Student: The target is a GNAT family acetyltransferase from an unclassified Geomicrobium: MKMTPIHNEDENEVITFLLASTWPFHRSVSSSDEEYRKVFQSFYMNRNNQAFWIENDAEKVGLLVIEDINDDIPFIDMRLAERFRGQGLGKQCLHWATDYIFQLPQKKYRIEGHTKVANIAMRKTFHACGYVKEGYFRDAWENSDGSLEDCLCYAFIRRDWGKDTPTPLPVDELPF

The starting antibody Fv, with each chain numbered sequentially, is: VH: EVQLQQSGPELVQPGASVKISCKTSGYTFTNYNMHWVKQSHGKSLEWIGGIYLLINFISYKQSFKDKATLTVDKSSSTAYMELNSLTSEDSAVYYCATTELYYWGQGTLVTVSA VL: DILLTQSPAILSVSPGERVSFSCRASQSVRNDLHWFQQRINGSPRLLIEYASYLASGIPSRFSGSGSGTDFTLTINSVESEDIADYYCQQDYTPPWTFGSGTKLEIK

Structure prediction before any mutation:
């Protein structure tokens, strides 16, 4: 598995990739070339983000974005094309992204990822990579039709990086 | 379980070179840093440098930039440090350690004899 | 380079006593200050990371405190197996640096 940086020259290829699949668990989903060109500029080429092609066996299987890469707490957004889902590629990508972020010259101490409660595959991926479920947010995910869903926050702290088990949350030890 | 196994002791002459290996197991080698640390007899620990595999970057302490060369072999999960132009000041135990110095090798004694 | 000054150079205590090790940084390292134990003929072993977090498998008699420039490692009841050299280390900014160490002896 290999991560290849995305540049402005990749706009058409990224949009073609986005239009070729459905994205039930991601924000900014459209069937419109015009809308995806706006998303390409505002999200994939945003100067506070870093975007990559996810490649496996010389094939572009997905997109990885590290959001807020210049801030203290980056966020991970990742997606795989439909035919590549359920094959363990998400776990490999999340491991790579975690290690990449913690190797950045500006030292990072925490990484976050948010997902819908219904996104079982992504929840399993976070868990398998040692991310800790730190938050449950009621009505925090607005769908394109205006409906609201619950959202989860998973996080990885630098203190756990390179270790076998994550630091436990002391939640049950707190009265409030 | 994470293990770092270093190559054995080296007895070398002044002016020679030595290459120390650090073979790793129990984690994904290609995604992590490897650091090297020097400890002269009766002295403190001194960081030599680290290799950051995913950003393709090597950081050296300035005093070691012309002394040490850090490399890796991803296919064998092995890190290397080569020390050149050896003098008696290079006689020490050299350690490899993983990211954040959490796991350490057993150390490699290098003795430079006149 | 950030200089870490450890004091004293040698601590000599009786079993069961409380002992504290001092480490002072020449400039702030925030909480990126770590403590290591090295027994004779052994590799360094991480005890405390990020000033105050106990590393996995380390006995609870060890604790750490401080931030910025002044840091303390404490053993609340010294045992014979604690005979070792103790080092502080910073990784806030390169080059990473170690203190000169404090040797713990048991009377």
């Amino acid at each position: 598995m290999k991560m290849t940086p995305i540049h402005n020259e990749d706009e058409n290829e990224v949009i073609t990739f986005l239009l070729a699949s459905t994205w039930p668990f991601h924000r900014s989903v459209s069937s419109s070339d015009e809308e995806y060109r706006k998303v390409f500029q505002s999200f994939y080429m945003n100067r506070n983000n870093q975007a990559f092609w996810i490649e496996n066996d010389a094939e572009k299987v997905g997109l990885l974005v590290i959001e807020d890469i210049n801030d203290d707490i980056p966020f991970i957004d990742m997606r795989l094309a439909e035919r590549f889902r359920g094959q363990g590629l998400g776990k490999q990508c999340l491991h790579w992204a975690t290690d990449y972020i913690f190797q950045l010259p500006q030292k990072k101490y925490r990484i976050e990822g948010h997902t819908k409660v219904a996104n079982i595959a992504m929840r399993k991926t976070f868990h398998a990579c040692g991310y800790v479920k730190e938050g449950y947010f009621r009505d925090a995910w607005e769908n394109s039709d205006g409906s609201l869903e619950d959202c989860l926050c998973y996080a990885f702290i630098r203190r756990d990086w390179g270790k076998d088990t994550p630091t436990p949350l002391p939640v049950d030890e707190l009265p409030f | 379980e994470v293990q770092l196994q270093q190559s054995g002791p080296e007895l070398v002459q002044p002016g020679a070179s030595v290459k120390i290996s650090c073979k790793t197991s129990g984690y994904t080698f290609t995604n992590y840093n490897m650091h090297w640390v020097k400890q002269s007899h009766g002295k403190s620990l001194e960081w030599i440098g680290g290799i950051y595999l995913l950003i393709n970057f090597i950081s050296y302490k300035q005093s070691f930039k012309d002394k040490a060369t850090l490399t890796v072999d991803k296919s064998s999960s092995t890190a290397y440090m080569e020390l050149n132009s050896l003098t008696s000041e290079d006689s020490a135990v050299y350690y490899c350690a993983t990211t954040e110095l959490y796991y350490w090798g057993q150390g490699t004694l290098v003795t430079v004899s006149a | 380079d950030i200089l870490l000054t450890q004091s004293p150079a040698i601590l000599s205590v009786s079993p069961g006593e409380r002992v504290s090790f001092s480490c002072r940084a020449s400039q702030s390292v925030r909480n990126d200050l770590h403590w290591f134990q090295q027994r004779i003929n052994g590799s360094p072993r991480l005890l405390i990371e990020y000033a105050s977090y106990l590393a996995s498998g380390i006995p609870s008699r060890f604790s750490g405190s401080g931030s910025g420039t002044d840091f303390t490692l404490t053993i609340n009841s010294v045992e014979s197996e604690d005979i070792a050299d103790y080092y502080c280390q910073q990784d806030y900014t390169p080059p990473w640096t170690f203190g000169s160490g404090t040797k713990l002896e048991i009377k």

Tutor: All structures and binding effects here are model predictions, untested by experiment.

Student: How would binding shift with VH T99N, VL Y50I and VL D91G? The old residues touch the target's W161, its Y109 and R159, and its K107, respectively.

Tutor: It would likely weaken greatly, so the starting design remains the baseline. No reliable pose emerges to show which change is responsible.

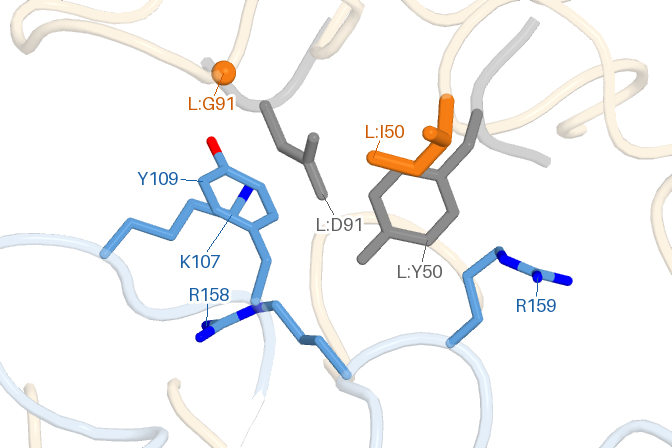
VL Y50I and D91G near target K107, Y109, R158 and R159, with old side chains gray, new ones orange and the target's blue. Throughout, dashed lines are the polar contacts of just the one model drawn; the text counts only contacts that most of the models share.

Student: What would you anticipate from VH Y103D, VL D32S and VL Y92G? Both tyrosines only graze the target, while VL D32 salt-bridges K107 and hydrogen-bonds to Y109.

Tutor: A steep predicted decline, again with an uncertain pose. Losing the aspartate's partners is a plausible cause.

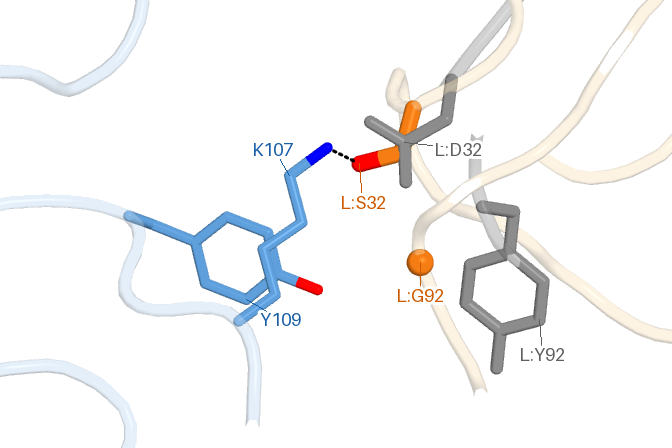
VL D32S and Y92G near target K107 and Y109.

Student: Do VH N31R and I55R make a stronger binder? VH N31 brushes target D99 and Q103, and VH I55 lies against Y100 and Q103.

Tutor: No, it is predicted weaker. VH R31 salt-bridges D99 and VH R55 hydrogen-bonds to Y100, but VL E49 loses contact with R159. Burying long, charged side chains may cost more than their bonds repay.

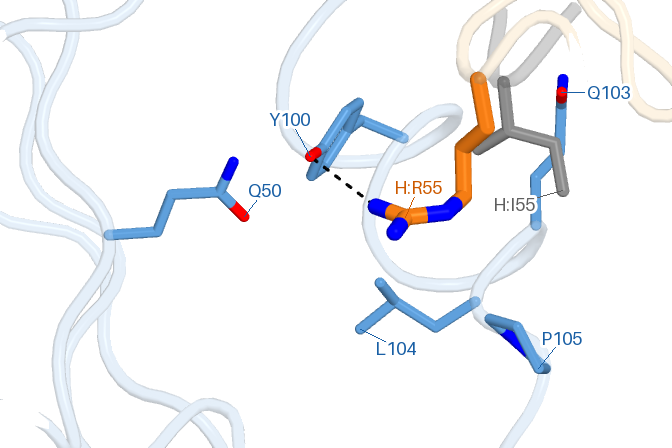
VH I55R near target Y100, Q103 and L104.

Student: What's the likely effect of VH L54M with VL D91Y? The leucine nestles among target W96, D99, Y100 and Q103, and the aspartate salt-bridges K107.

Tutor: Likely a loss in binding. Methionine keeps those neighbours, but tyrosine gives up the salt bridge, and VH I55 slips off Q103. Either change could be responsible.

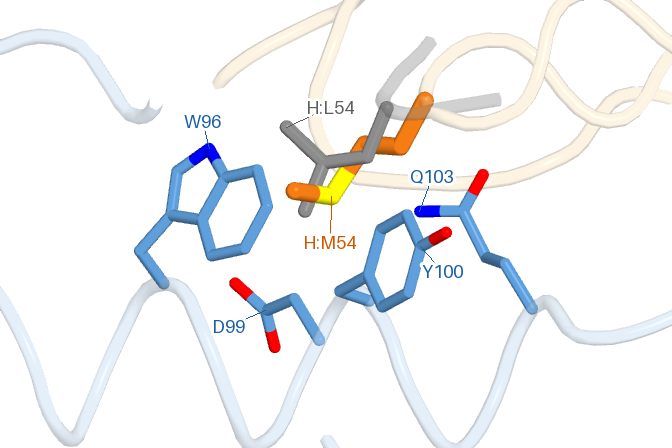
VH L54M near target W96, D99, Y100 and Q103.

Student: Do VH N31I and VL D91G make a poorer binder? They replace the light touch on D99 and Q103 and that same bridge to K107.

Tutor: No, it is predicted equivalent, so the baseline stays. Isoleucine finds no lasting contact. Glycine keeps the backbone hydrogen bond to K107, and VH E100 picks up a salt bridge to that lysine, perhaps compensating.

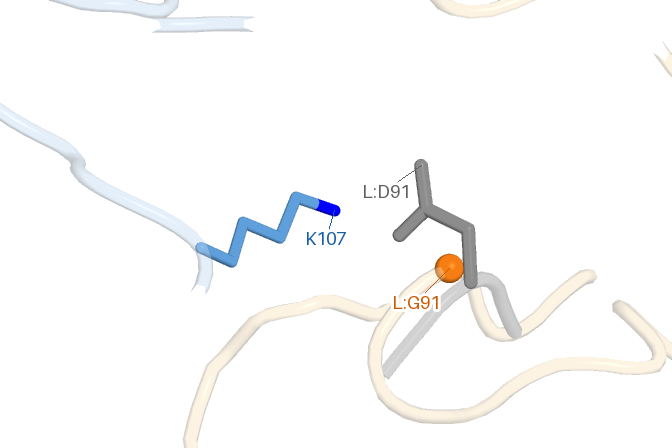
VL D91G near target K107.

Student: Does affinity rise or fall with VH N31D, Y32L and Y102G? VH N31 grazes D99 and Q103, VH Y32 has no stable contact, and VH Y102 rests on K163.

Tutor: Neither; predicted affinity holds, and the changes are dropped. The aspartate hydrogen-bonds to target H95 but sits near the like-charged D99. Leucine gains W161 while glycine loses K163, so the effects may cancel.

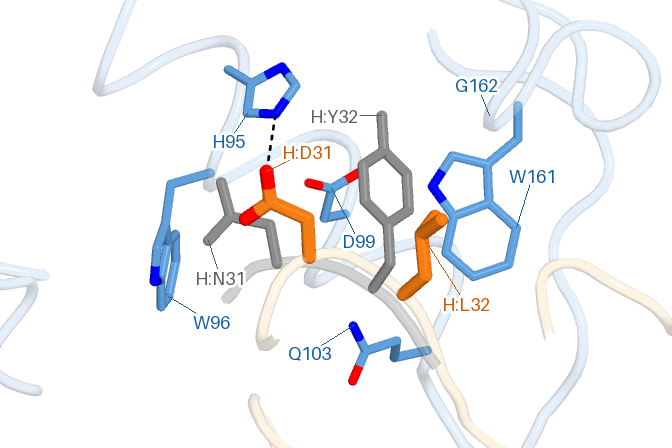
VH N31D and Y32L near target H95, D99, Q103 and W161.

Student: How would binding respond to VH N31S and I55T, replacing the slight contact with D99 and Q103 and the packing against Y100 and Q103?

Tutor: It would probably strengthen greatly, and this becomes the baseline. Serine hydrogen-bonds to D99 and, through its backbone, to Q103. Threonine keeps the packing, adds L104 and bonds to Q103's backbone. VH T30 also engages Q103, and VH F57 reaches P105. Small hydroxyl side chains seem to suit this polar helix surface, though the two share the credit.

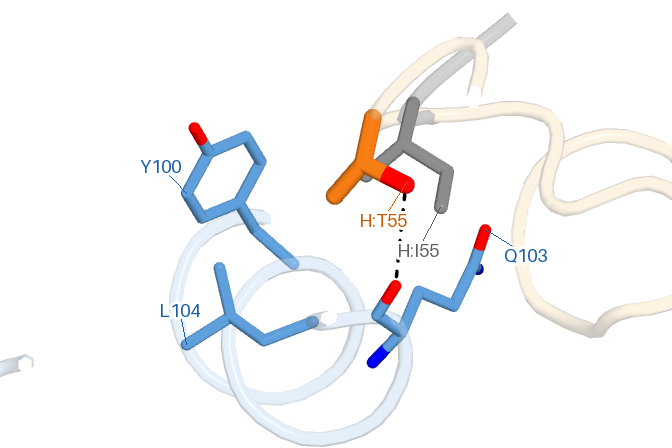
VH I55T near target Y100, Q103 and L104.

Student: What do you expect from VH S31N, VL Y53H and VL Y92I? The serine bonds to D99 and Q103, VL Y53 leans on R159, and VL Y92 skims Y109.

Tutor: A predicted decline. Asparagine keeps both bonds, histidine adds one to R159, and isoleucine still skims Y109. However, VH T30 loses its bond to Q103, perhaps because the larger asparagine shifts the loop.

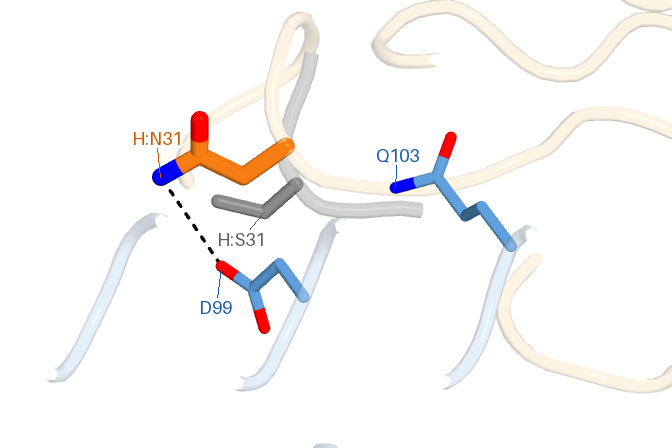
VH S31N near target D99 and Q103.

Student: Is a design with VH Y32H, L53I and Y102R stronger? VH Y32 now contacts W161 and G162, VH L53 makes a backbone bond to Q103, and VH Y102 rests on K163.

Tutor: Yes, it is predicted stronger, and all three carry forward. Histidine retains W161 and isoleucine the backbone bond. Arginine adds a hydrogen bond to W161's backbone, which may outweigh its closeness to the positive K163.

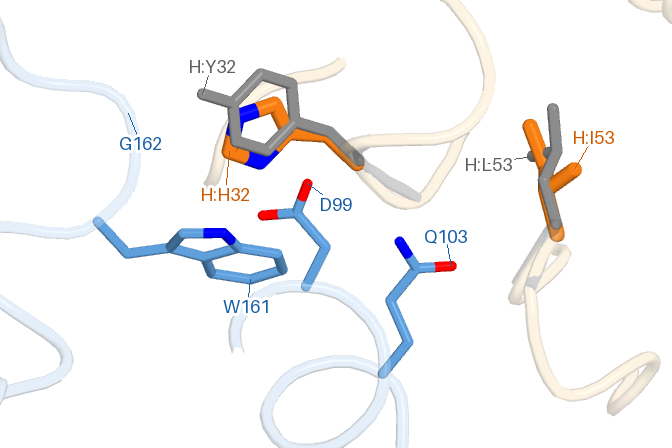
VH Y32H and L53I near target Q103, W161 and G162.

Student: What's the likely effect of VH N33P, VH T99N and VL N31T? VH N33 brushes F102 and Q103, VH T99 now only grazes G162, and VL N31 has no consistent contact.

Tutor: Likely a gain, giving a new baseline. Proline settles against Q103 and W161, while the other two make little or no contact. Its rigid, nonpolar ring plausibly suits the tryptophan, though it isn't tried alone.

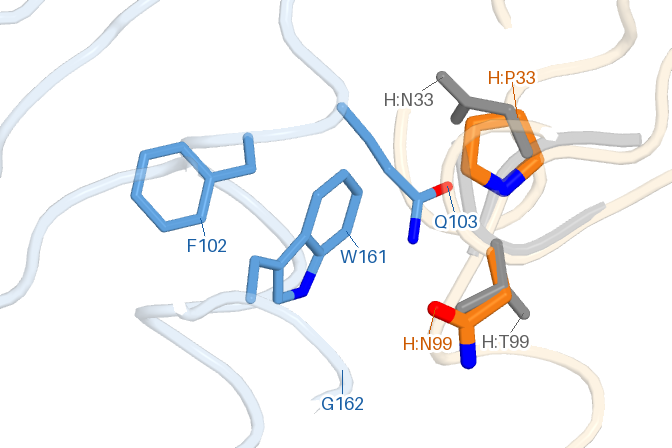
VH N33P and T99N near target F102, Q103, W161 and G162.

Student: Is binding poorer with VH S31R, VL D32F and VL Y50W? The serine bonds to D99 and Q103, the aspartate to K107 and Y109, and the tyrosine lies on R159.

Tutor: Yes, far poorer in the prediction. Arginine salt-bridges D99 and tryptophan adds R158, but phenylalanine merely packs against K107 and Y109. Both designs lacking VL D32 fare badly, suggesting that its polar bonds matter.

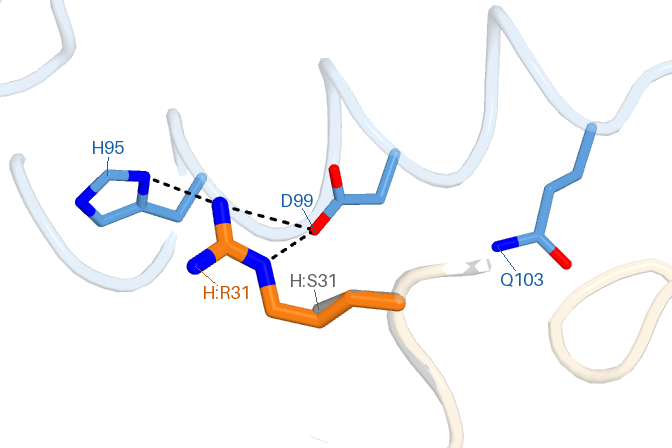
VH S31R near target H95, D99 and Q103.

Student: Is affinity gained or lost with VH H32N, VH F57L and VL E49L? The old residues contact W161, P105 and, by a salt bridge, K163, respectively.

Tutor: Much is lost, the model predicts. VH L57 still meets P105, but asparagine leaves W161, and both VL L49 and VH R102 lose K163. Grip on that target loop probably suffers.

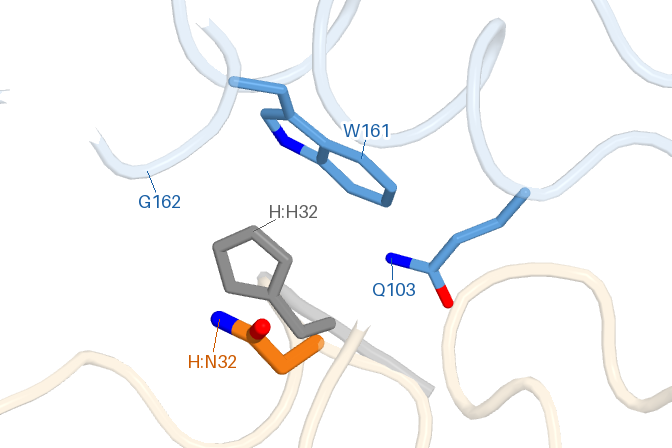
VH H32N near target Q103, W161 and G162.

Student: How would binding shift with VH N99L, VL E49D and VL Y50W? VH N99 skims W161 and G162, VL E49 pairs with K163, and VL Y50 lies on R159.

Tutor: It would probably not shift, so the baseline stands. Leucine hardly makes contact, and aspartate preserves the salt bridge. Tryptophan adds Y109 and R158, perhaps offset by VH R102 losing its bond to W161.

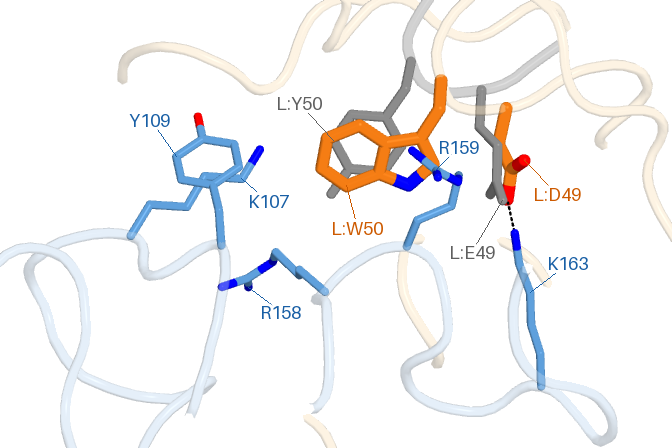
VL Y50W and E49D near target Y109, R158, R159 and K163.

Student: What would you anticipate from VH L54Y, VL Y50M and VL D91N? These replace the packing around W96 and Y100, the ring on R159, and a salt bridge to K107.

Tutor: A large predicted decline. Tyrosine and methionine keep the same neighbours, while asparagine trades the salt bridge for a hydrogen bond. Since glycine at VL 91 is tolerated in one design, lost charge may not explain it all; the bulkier tyrosine could fit poorly.

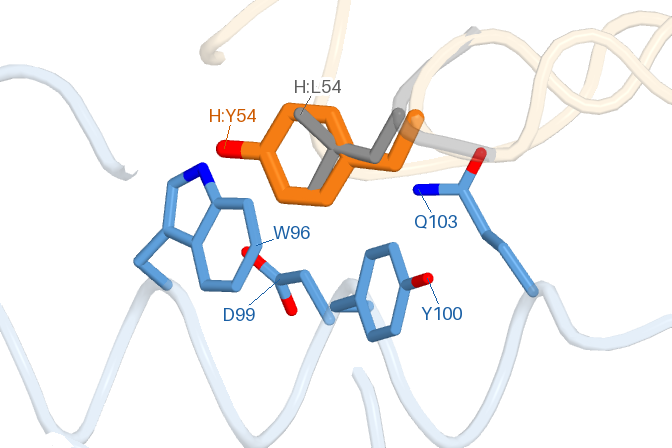
VH L54Y near target W96, D99, Y100 and Q103.

Student: Which design is best overall, and what does this target want?

Tutor: The best carries VH N31S, Y32H, N33P, L53I, I55T, T99N and Y102R with VL N31T, and is predicted to bind far better than the start: VH: EVQLQQSGPELVQPGASVKISCKTSGYTFTSHPMHWVKQSHGKSLEWIGGIYILTNFISYKQSFKDKATLTVDKSSSTAYMELNSLTSEDSAVYYCATNELRYWGQGTLVTVSA VL: DILLTQSPAILSVSPGERVSFSCRASQSVRTDLHWFQQRINGSPRLLIEYASYLASGIPSRFSGSGSGTDFTLTINSVESEDIADYYCQQDYTPPWTFGSGTKLEIK

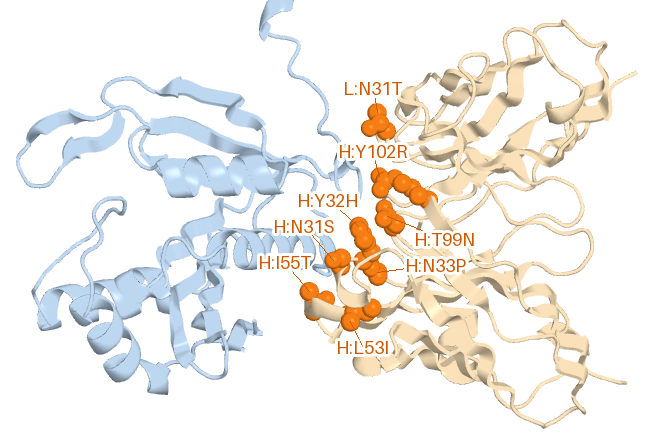
The final complex, with the target pale blue, the binder pale orange and changed side chains as orange spheres.

Along the target helix from W96 to Q103, the predictions favor small hydroxyl side chains at VH 31 and 55, leucine at VH 54, and backbone hydrogen bonds to Q103. Around W161, they favor rings at VH 32 and 33, with VH R102 reaching the target's backbone.

For the target's basic residues, they favor acids: VL D32 and, less strictly, VL D91 for K107, VH E100 for R158, and either acid at VL 49 for K163. Aromatic rings at VL 50 and 53 cover R159.

They disfavor arginine at VH 31 or 55, longer side chains at VH 54, and removing the charge at VL 32 or 49. Because changes always come in groups, each single-position preference remains an inference.